# Editing a minibinder against a GNAT family acetyltransferase

The target is an acetyltransferase (GNAT) family protein from Microbacteriaceae.

Target sequence: MTSYTPPRALTRRDKVGKFDCGVDSLNSWFRTLALRNQESGASRTFITLDGEGRIAGFYSLSSFSIVKAEVGNAGLGMPDPTPATLIGRLAVHVDHRGQGLGVSLLRDTVERAIRVSLEIGSAAIIAHDRDESVVSFYEQFGFARLGGDRKTLMIPMGDAVATIRSLETES

Starting binder: MKNFDFENNKYLGDTLKRNLRRYQKRYPGIELTDEYLDDVIKELQEKIDSYPEFKKAESKIEAIQTGVEYAHLIIEERLK

The two are predicted to dock like this:
């Protein structure tokens, strides 16, 4: 069984040039923009390594602000504008597909978003729908599609915390 | 109107500017006013077809996130 390291922040020492998830735009972003965006604060990227120390997958998180009118009923009781944590990008190296790593990264990013919210405040987690397998995880976790933007998924932070606690008791 | 038209789509433009203003402290030599950011957005829009991530963007949120990332590059280039 392949073992992957716990996700950690990307650094300048990490070798990104050989990463390949099979999606050219994600490869390009990771290879050329991820560190630069981390330095500017636009996003923060976390990586997991395989047993040979090669990057097996990554996800990115960023702070984001949306207006309550776009959030609809899911935004009841939230401030306006709504401070949110955005799961911006997530990818698995083509050599590591089919090992459950994508779901593990999704779980880690949601757990990290919750931890950040407990320290500095965030009212929701927002994710973008890229493919059907990722959507299934988000929907099972309790994310709902925004009415005006079908490719955007959101879960209020309180619901995300409740879901994580429910999963811990059901294991 | 184009799906990712930050100049003429009020939601996209306003949301992009709001998210960029959060970075004011990173650019102490300039003020990120609506006028300044409108000009940055104009340049972003002129270049948008050259940015591969917009070709794959399928949601407004993804487009805005990508817009923030490229707007930083535009601002940084202007400050050189």
């Amino acid at each position: 069984m392949t073992s992957y390291t716990p996700p950690r922040a990307l650094t300048r020492r990490d070798k990104v040039g050989k990463f390949d998830c099979g999606v050219d735009s994600l490869n390009s972003w990771f290879r050329t923009l991820a560190l630069r965006n981390q330095e500017s604060g636009a996003s923060r990227t976390f990586i997991t390594l395989d047993g040979e120390g090669r990057i097996a997958g990554f996800y990115s998180l960023s702070s984001f602000s949306i207006v309550k009118a776009e959030v609809g009923n899911a935004g009841l009781g939230m401030p306006d504008p709504t401070p949110a944590t955005l799961i911006g990008r997530l990818a698995v190296h083509v050599d590591h597909r089919g090992q459950g790593l994508g779901v593990s990264l999704l779980r880690d990013t949601v757990e990290r978003a919750i931890r950040v919210s407990l320290e500095i405040g965030s009212a929701a987690i927002i994710a973008h729908d890229r493919d059907e397998s990722v959507v299934s995880f988000y929907e099972q976790f309790g994310f709902a599609r925004l009415g005006g933007d079908r490719k955007t998924l959101m879960i209020p932070m309180g619901d995300a915390v409740a879901t994580i606690r429910s999963l811990e008791t059901e294991s | 109107m184009k799906n990712f038209d930050f100049e003429n789509n009020k939601y996209l433009g306003d949301t992009l500017k709001r998210n960029l203003r959060r970075y004011q402290k990173r650019y102490p030599g300039i003020e990120l006013t609506d006028e300044y950011l409108d000009d940055v957005i104009k340049e972003l829009q002129e270049k948008i077809d050259s940015y591969p991530e917009f070709k794959k963007a399928e949601s407004k949120i993804e487009a805005i996130q990508t817009g923030v990332e490229y707007a930083h590059l535009i601002i940084e280039e202007r400050l050189k």

All structures here were computed rather than measured, so every effect on binding is a prediction.

Round 1. The Tyr11Leu/Arg18Ala/Pro52Ala/Ile61Pro variant was predicted to bind about as well as the baseline, the starting design. In binder helix 1, Ala18 gave up arginine's hydrogen bonds to target Ser65, while Leu11 touched target Val67 as well as Glu70. In helix 4, Pro61 stayed against target Phe64 but, lacking a backbone NH, lost the hydrogen bond to target Asp149. Losses and gains may have cancelled, and the edits were dropped.

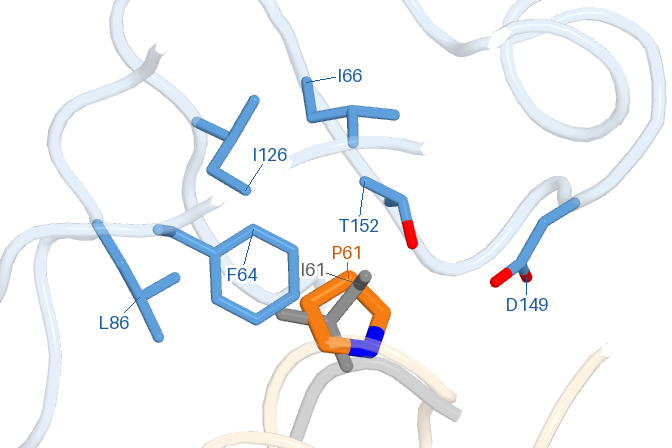
Ile61Pro near target Phe64, Ile126, Asp149 and Thr152, with the old side chain gray, the new one orange and target residues blue. The close-ups each come from a single predicted structure, whose polar contacts are dashed; the discussion ignores those that don't recur across predictions.

Round 2. With Asn19Ala introduced, binding was predicted to weaken. Asn19, in helix 1, had rested against target Phe64 and Ser65 and hydrogen-bonded to the Ser65 backbone. The variant could not be placed reliably on the target, suggesting that the amide, which alanine lacks, helped anchor this helix.

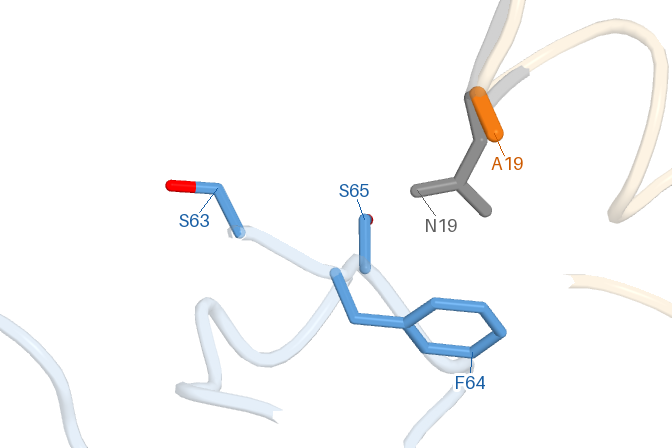
Asn19Ala laid onto the earlier design's pose, near target Ser63, Phe64 and Ser65.

Round 3. In predicted binding, Glu53Ala left the binder on par with the baseline. Glu53, in helix 3, had leaned on target Trp29, whereas alanine only grazed target Arg89. The Trp29 contact seemed dispensable at this position, but the edit offered no gain and was not kept.

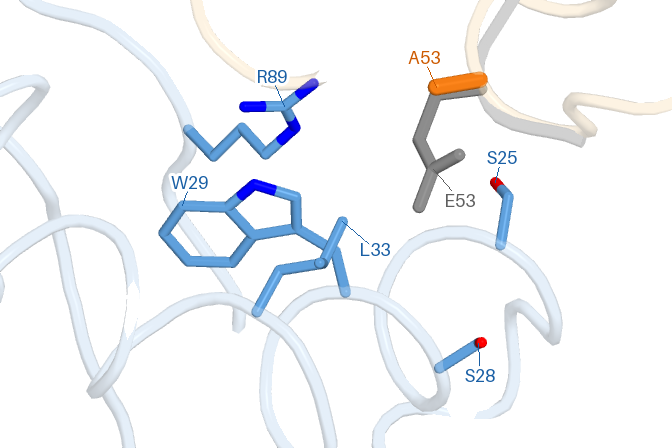
Glu53Ala near target Trp29, Leu33 and Arg89.

Round 4. The Arg22Glu/Tyr23Thr/Glu62Asp/Tyr70Phe variant was much like the baseline in modelled affinity. In helix 1, position 22 switched its hydrogen bond from target Ser63 to Ser65, and Thr23 lost tyrosine's hold on target Gly41 and Ala42. The helix 4 edits were conservative: Asp62 preserved the salt bridge to target Arg130, and Phe70 still met target Leu33. The baseline stood.

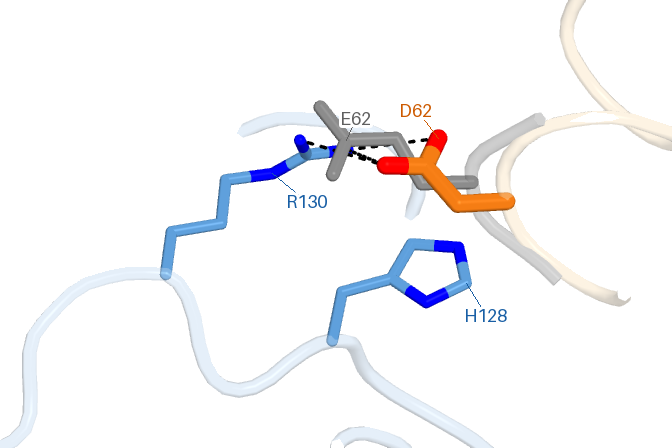
Glu62Asp beside target His128 and Arg130.

Round 5. When His72Met was introduced, predicted binding improved. Histidine, in helix 4, had touched target Ala42, and methionine reached target Ser40 as well. A flexible, nonpolar side chain probably fitted this patch of small residues better than a rigid, polar ring. Met72 entered the baseline.

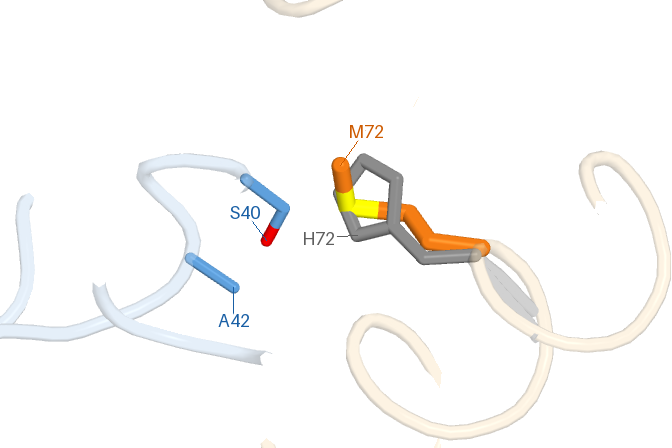
His72Met beside target Ser40 and Ala42.

Round 6. For computed binding, Ile64Val put the binder level with the baseline. Both side chains lay against target Phe64 from helix 4, so the smaller branched hydrocarbon apparently covered the ring well enough. Ile64 was retained.

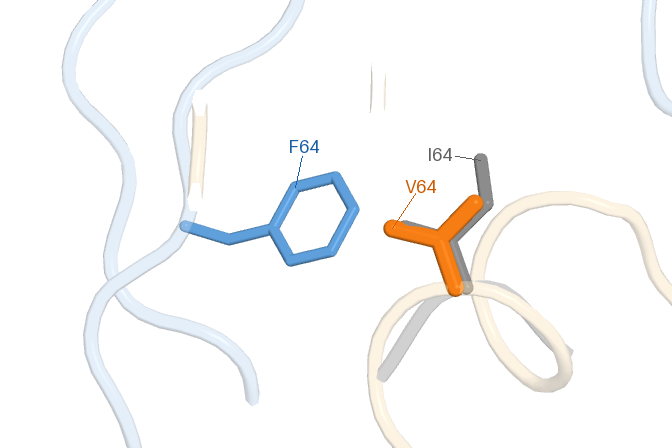
Ile64Val against target Phe64.

Round 7. The Glu76Lys variant was a stronger predicted binder than the baseline. Glu76, late in helix 4, had formed a salt bridge with target Arg36; lysine instead lay against target Ser40. Elsewhere, binder Ser59 gained a hydrogen bond to target Asp149, while binder Arg22 let go of target Ser63. These shifts did not clearly explain why giving up a salt bridge helped. Lys76 joined Met72 in the baseline.

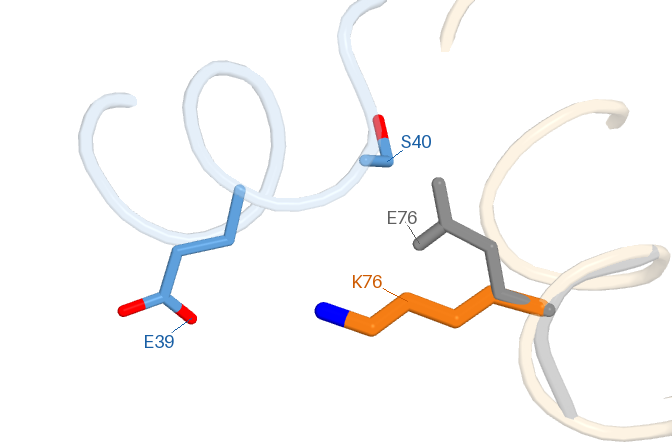
Glu76Lys near target Glu39 and Ser40, with the old binder laid onto the new pose.

Round 8. With Gln65Ile in place, binding was expected to stay about the same. Glutamine, in helix 4, had touched target Leu86 and hydrogen-bonded to target Arg130. Isoleucine traded that bond for broader packing against target Phe64, Leu86 and His128. The exchange seemed even, and Gln65 stayed.

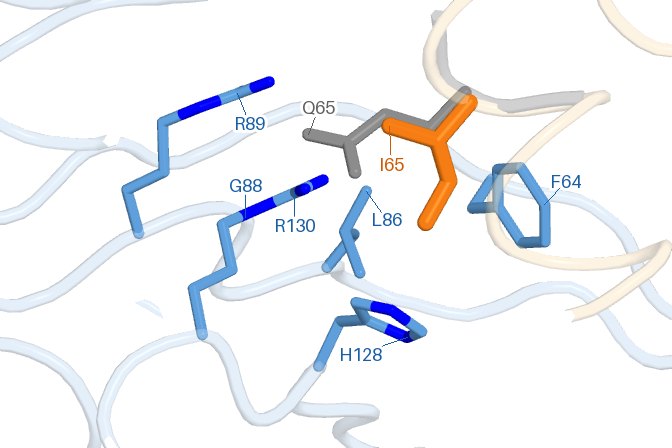
Gln65Ile among target Phe64, Leu86, His128 and Arg130.

Round 9. In predicted affinity, Arg18Tyr/Glu62Ser/Glu69Asn/Leu73Met made the binder far inferior to the baseline. No dependable bound structure emerged. The edits removed the acids that had paired with target Arg130 (Glu62) and Arg89 (Glu69), and replaced the residues contacting target Ser65 (Arg18) and Arg36 (Leu73). Lost charge pairing was a plausible cause, though no single edit could be blamed.

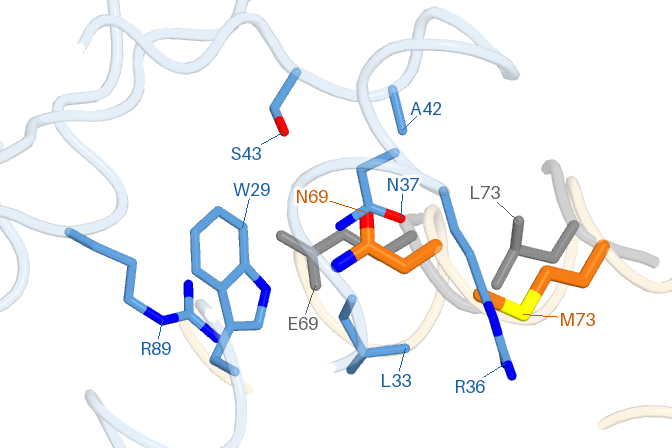
Glu69Asn and Leu73Met near target Trp29, Arg36, Asn37 and Arg89.

Round 10. The Glu69Asp variant was predicted to bind far more weakly than the baseline. From helix 4, Glu69 had hydrogen-bonded to target Trp29 and Asn37 while pairing with target Arg89. Aspartate kept the salt bridge but lost those hydrogen bonds. Being a methylene shorter, it probably could not reach all its partners at once.

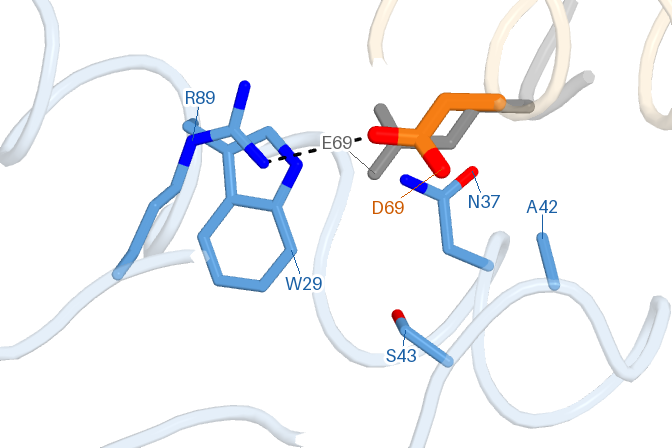
Glu69Asp among target Trp29, Asn37 and Arg89.

Round 11. On introducing Tyr11Gln, modelled binding hardly changed. Tyrosine, in helix 1, had rested on target Glu70, while glutamine found no lasting partner. As with leucine in round 1, the aromatic ring appeared optional. The edit was not adopted.

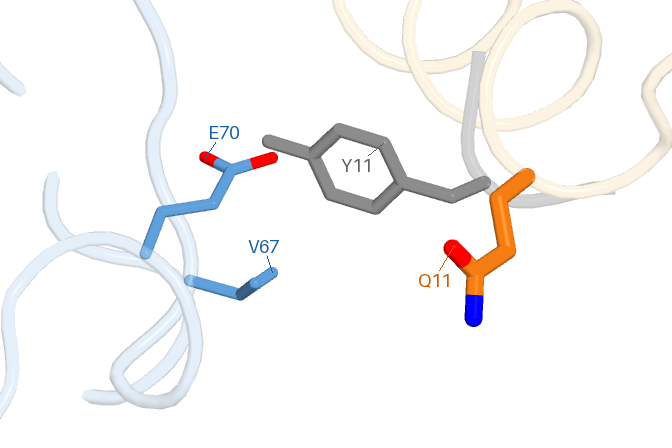
Tyr11Gln near target Val67 and Glu70.

Round 12. In expected binding, Glu69Gln left the binder inferior to the baseline. Glutamine matched glutamate's length and kept the hydrogen bonds to target Trp29 and Asn37, but its neutral amide could not form the salt bridge to target Arg89. Together with round 10, this suggested that both reach and charge mattered.

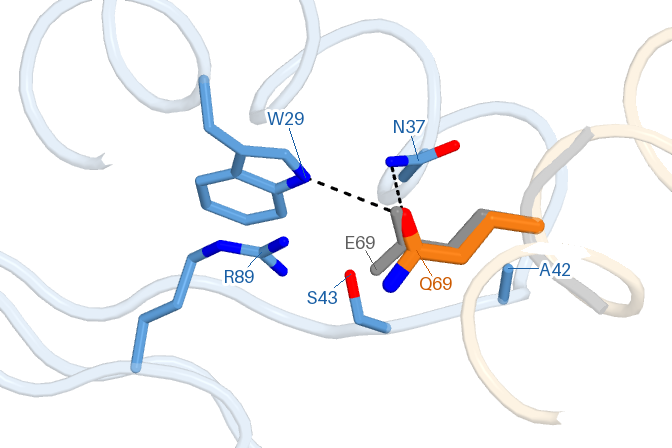
Glu69Gln among target Trp29, Asn37, Ala42 and Arg89.

Round 13. The Arg26Lys/Glu53Leu/Ile61Pro/Glu69Asp variant was a far weaker predicted binder than the baseline. Its position on the target was too uncertain to read contacts from. Previously, Arg26 had touched target Gly41, Glu53 had been marginal, and Ile61 had nestled against target Phe64 and Thr152. Glu69Asp had caused a large drop by itself and could have accounted for this one.

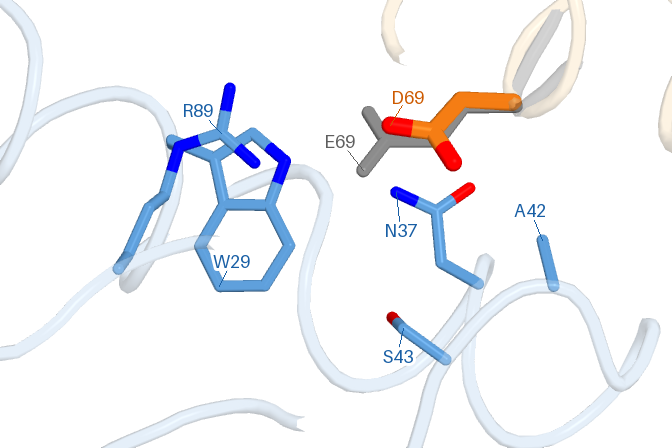
Glu69Asp laid onto the earlier design's pose, near target Trp29, Asn37 and Arg89.

Round 14. With Ser59His introduced, computed binding weakened. Ser59, in the loop before helix 4, had hydrogen-bonded to target Asp149. Histidine lay against target Asp149 and Lys151 without that bond, so its added bulk apparently did not make up for the small, well-placed hydroxyl.

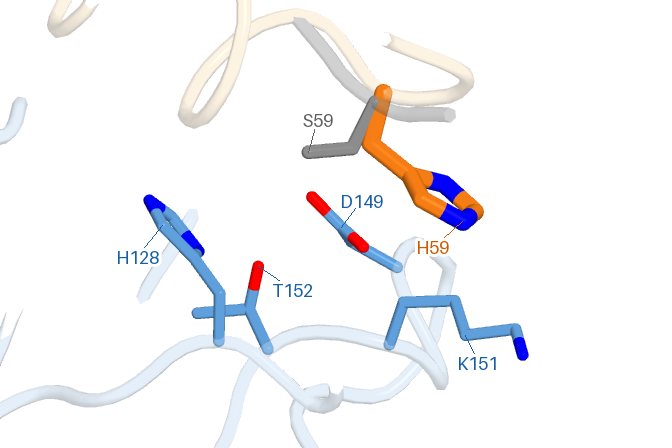
Ser59His beside target Asp149 and Lys151.

Round 15. For predicted binding, Glu69Leu placed the binder far below the baseline. The variant had no trustworthy docked arrangement. Leucine can neither hydrogen-bond to target Trp29 and Asn37 nor balance the charge of target Arg89, which probably explained why it fared worse than glutamine.

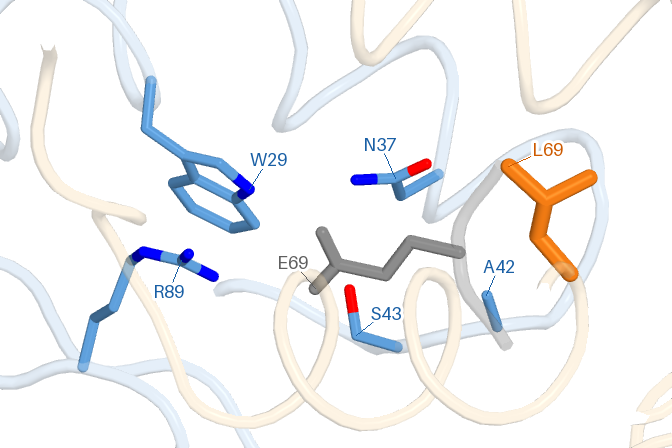
Glu69Leu laid onto the earlier design's pose, near target Trp29, Asn37 and Arg89.

Round 16. The Tyr23Gln variant was about equal to the baseline in expected affinity. Tyrosine had lain against target Ala42 and hydrogen-bonded to its backbone, whereas glutamine only brushed target Gly41. Binder Arg26 gained a hydrogen bond to the Gly41 backbone, perhaps compensating. Tyr23 remained.

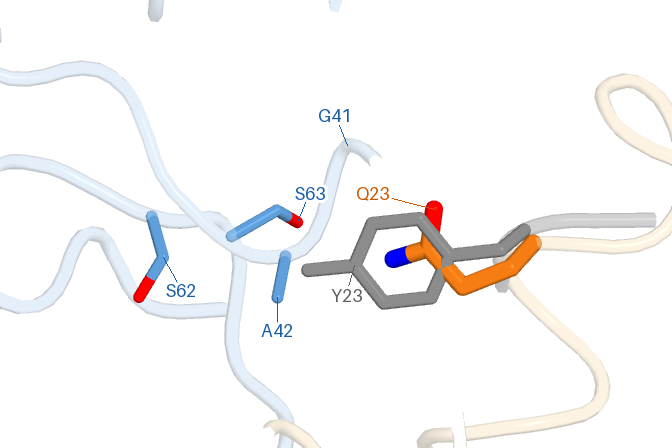
Tyr23Gln near target Gly41, Ala42 and Ser63.

Round 17. When Phe4Ile/Arg26Asn/Glu58Lys/Gln65His was introduced, binding was predicted to improve. Position 4 stayed clear of the target, Asn26 largely withdrew from target Gly41, and Lys58, in a loop, lost glutamate's salt bridge to target Lys151. His65 gave up the hydrogen bond to target Arg130, but fitted against target Phe64, Leu86 and His128 and hydrogen-bonded to His128. Combining isoleucine's packing with a polar bond may have helped, although His65 was never tested alone. All four edits entered the baseline.

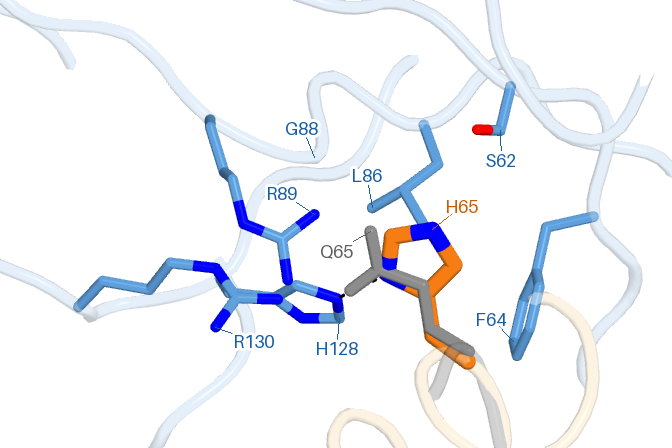
Gln65His among target Phe64, Leu86, His128 and Arg130.

Round 18. In modelled binding, Glu69Asp made the binder inferior to the new baseline. This time aspartate hydrogen-bonded to target Asn37 but lost glutamate's hydrogen bond to target Trp29 and its salt bridge to target Arg89. The details differed from round 10, yet the shorter acid again seemed unable to span the site. Glu69 stayed.

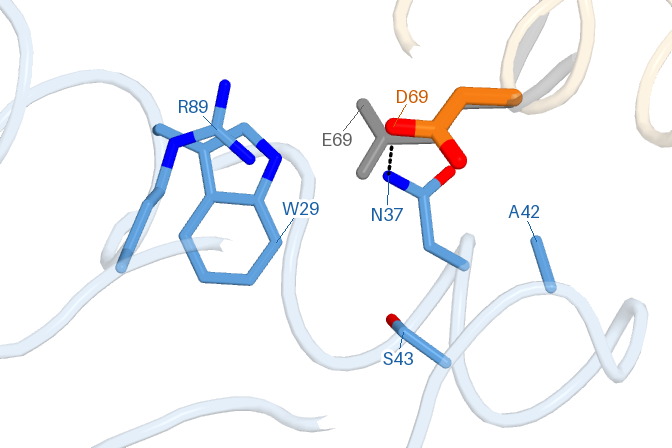
Glu69Asp among target Trp29, Asn37 and Arg89.

The best design overall came from round 17 and carried Phe4Ile/Arg26Asn/Glu58Lys/Gln65His/His72Met/Glu76Lys. It was predicted to bind far better than the starting design, with a confidently modelled interface.

Final binder: MKNIDFENNKYLGDTLKRNLRRYQKNYPGIELTDEYLDDVIKELQEKIDSYPEFKKAKSKIEAIHTGVEYAMLIIKERLK

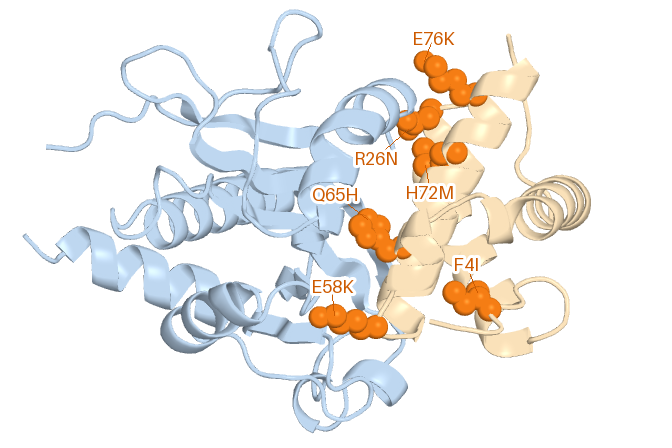
The whole final complex, with the target pale blue, the binder pale orange and side chains that differ from the start as orange spheres.

The predictions favored an interface carried by binder helices 4 and 1. The clearest preference was for glutamate at binder position 69, long enough to reach target Trp29 and charged to pair with target Arg89. They also favored the Asn19 amide at the backbone of target Ser65 and the small Ser59 hydroxyl at target Asp149. Near target Ser40, flexible Met72 and Lys76 each improved predicted binding.

Around target Phe64, the best design placed nonpolar residues at binder positions 61 and 64 and histidine at 65, with an acid at 62 facing target Arg130, though none of these was individually shown to be essential. Binder positions 11, 23 and 53 tolerated the single edits tried. The changes to avoid, on these predictions, were shortening or neutralizing Glu69, trimming Asn19 to alanine and enlarging Ser59 to histidine.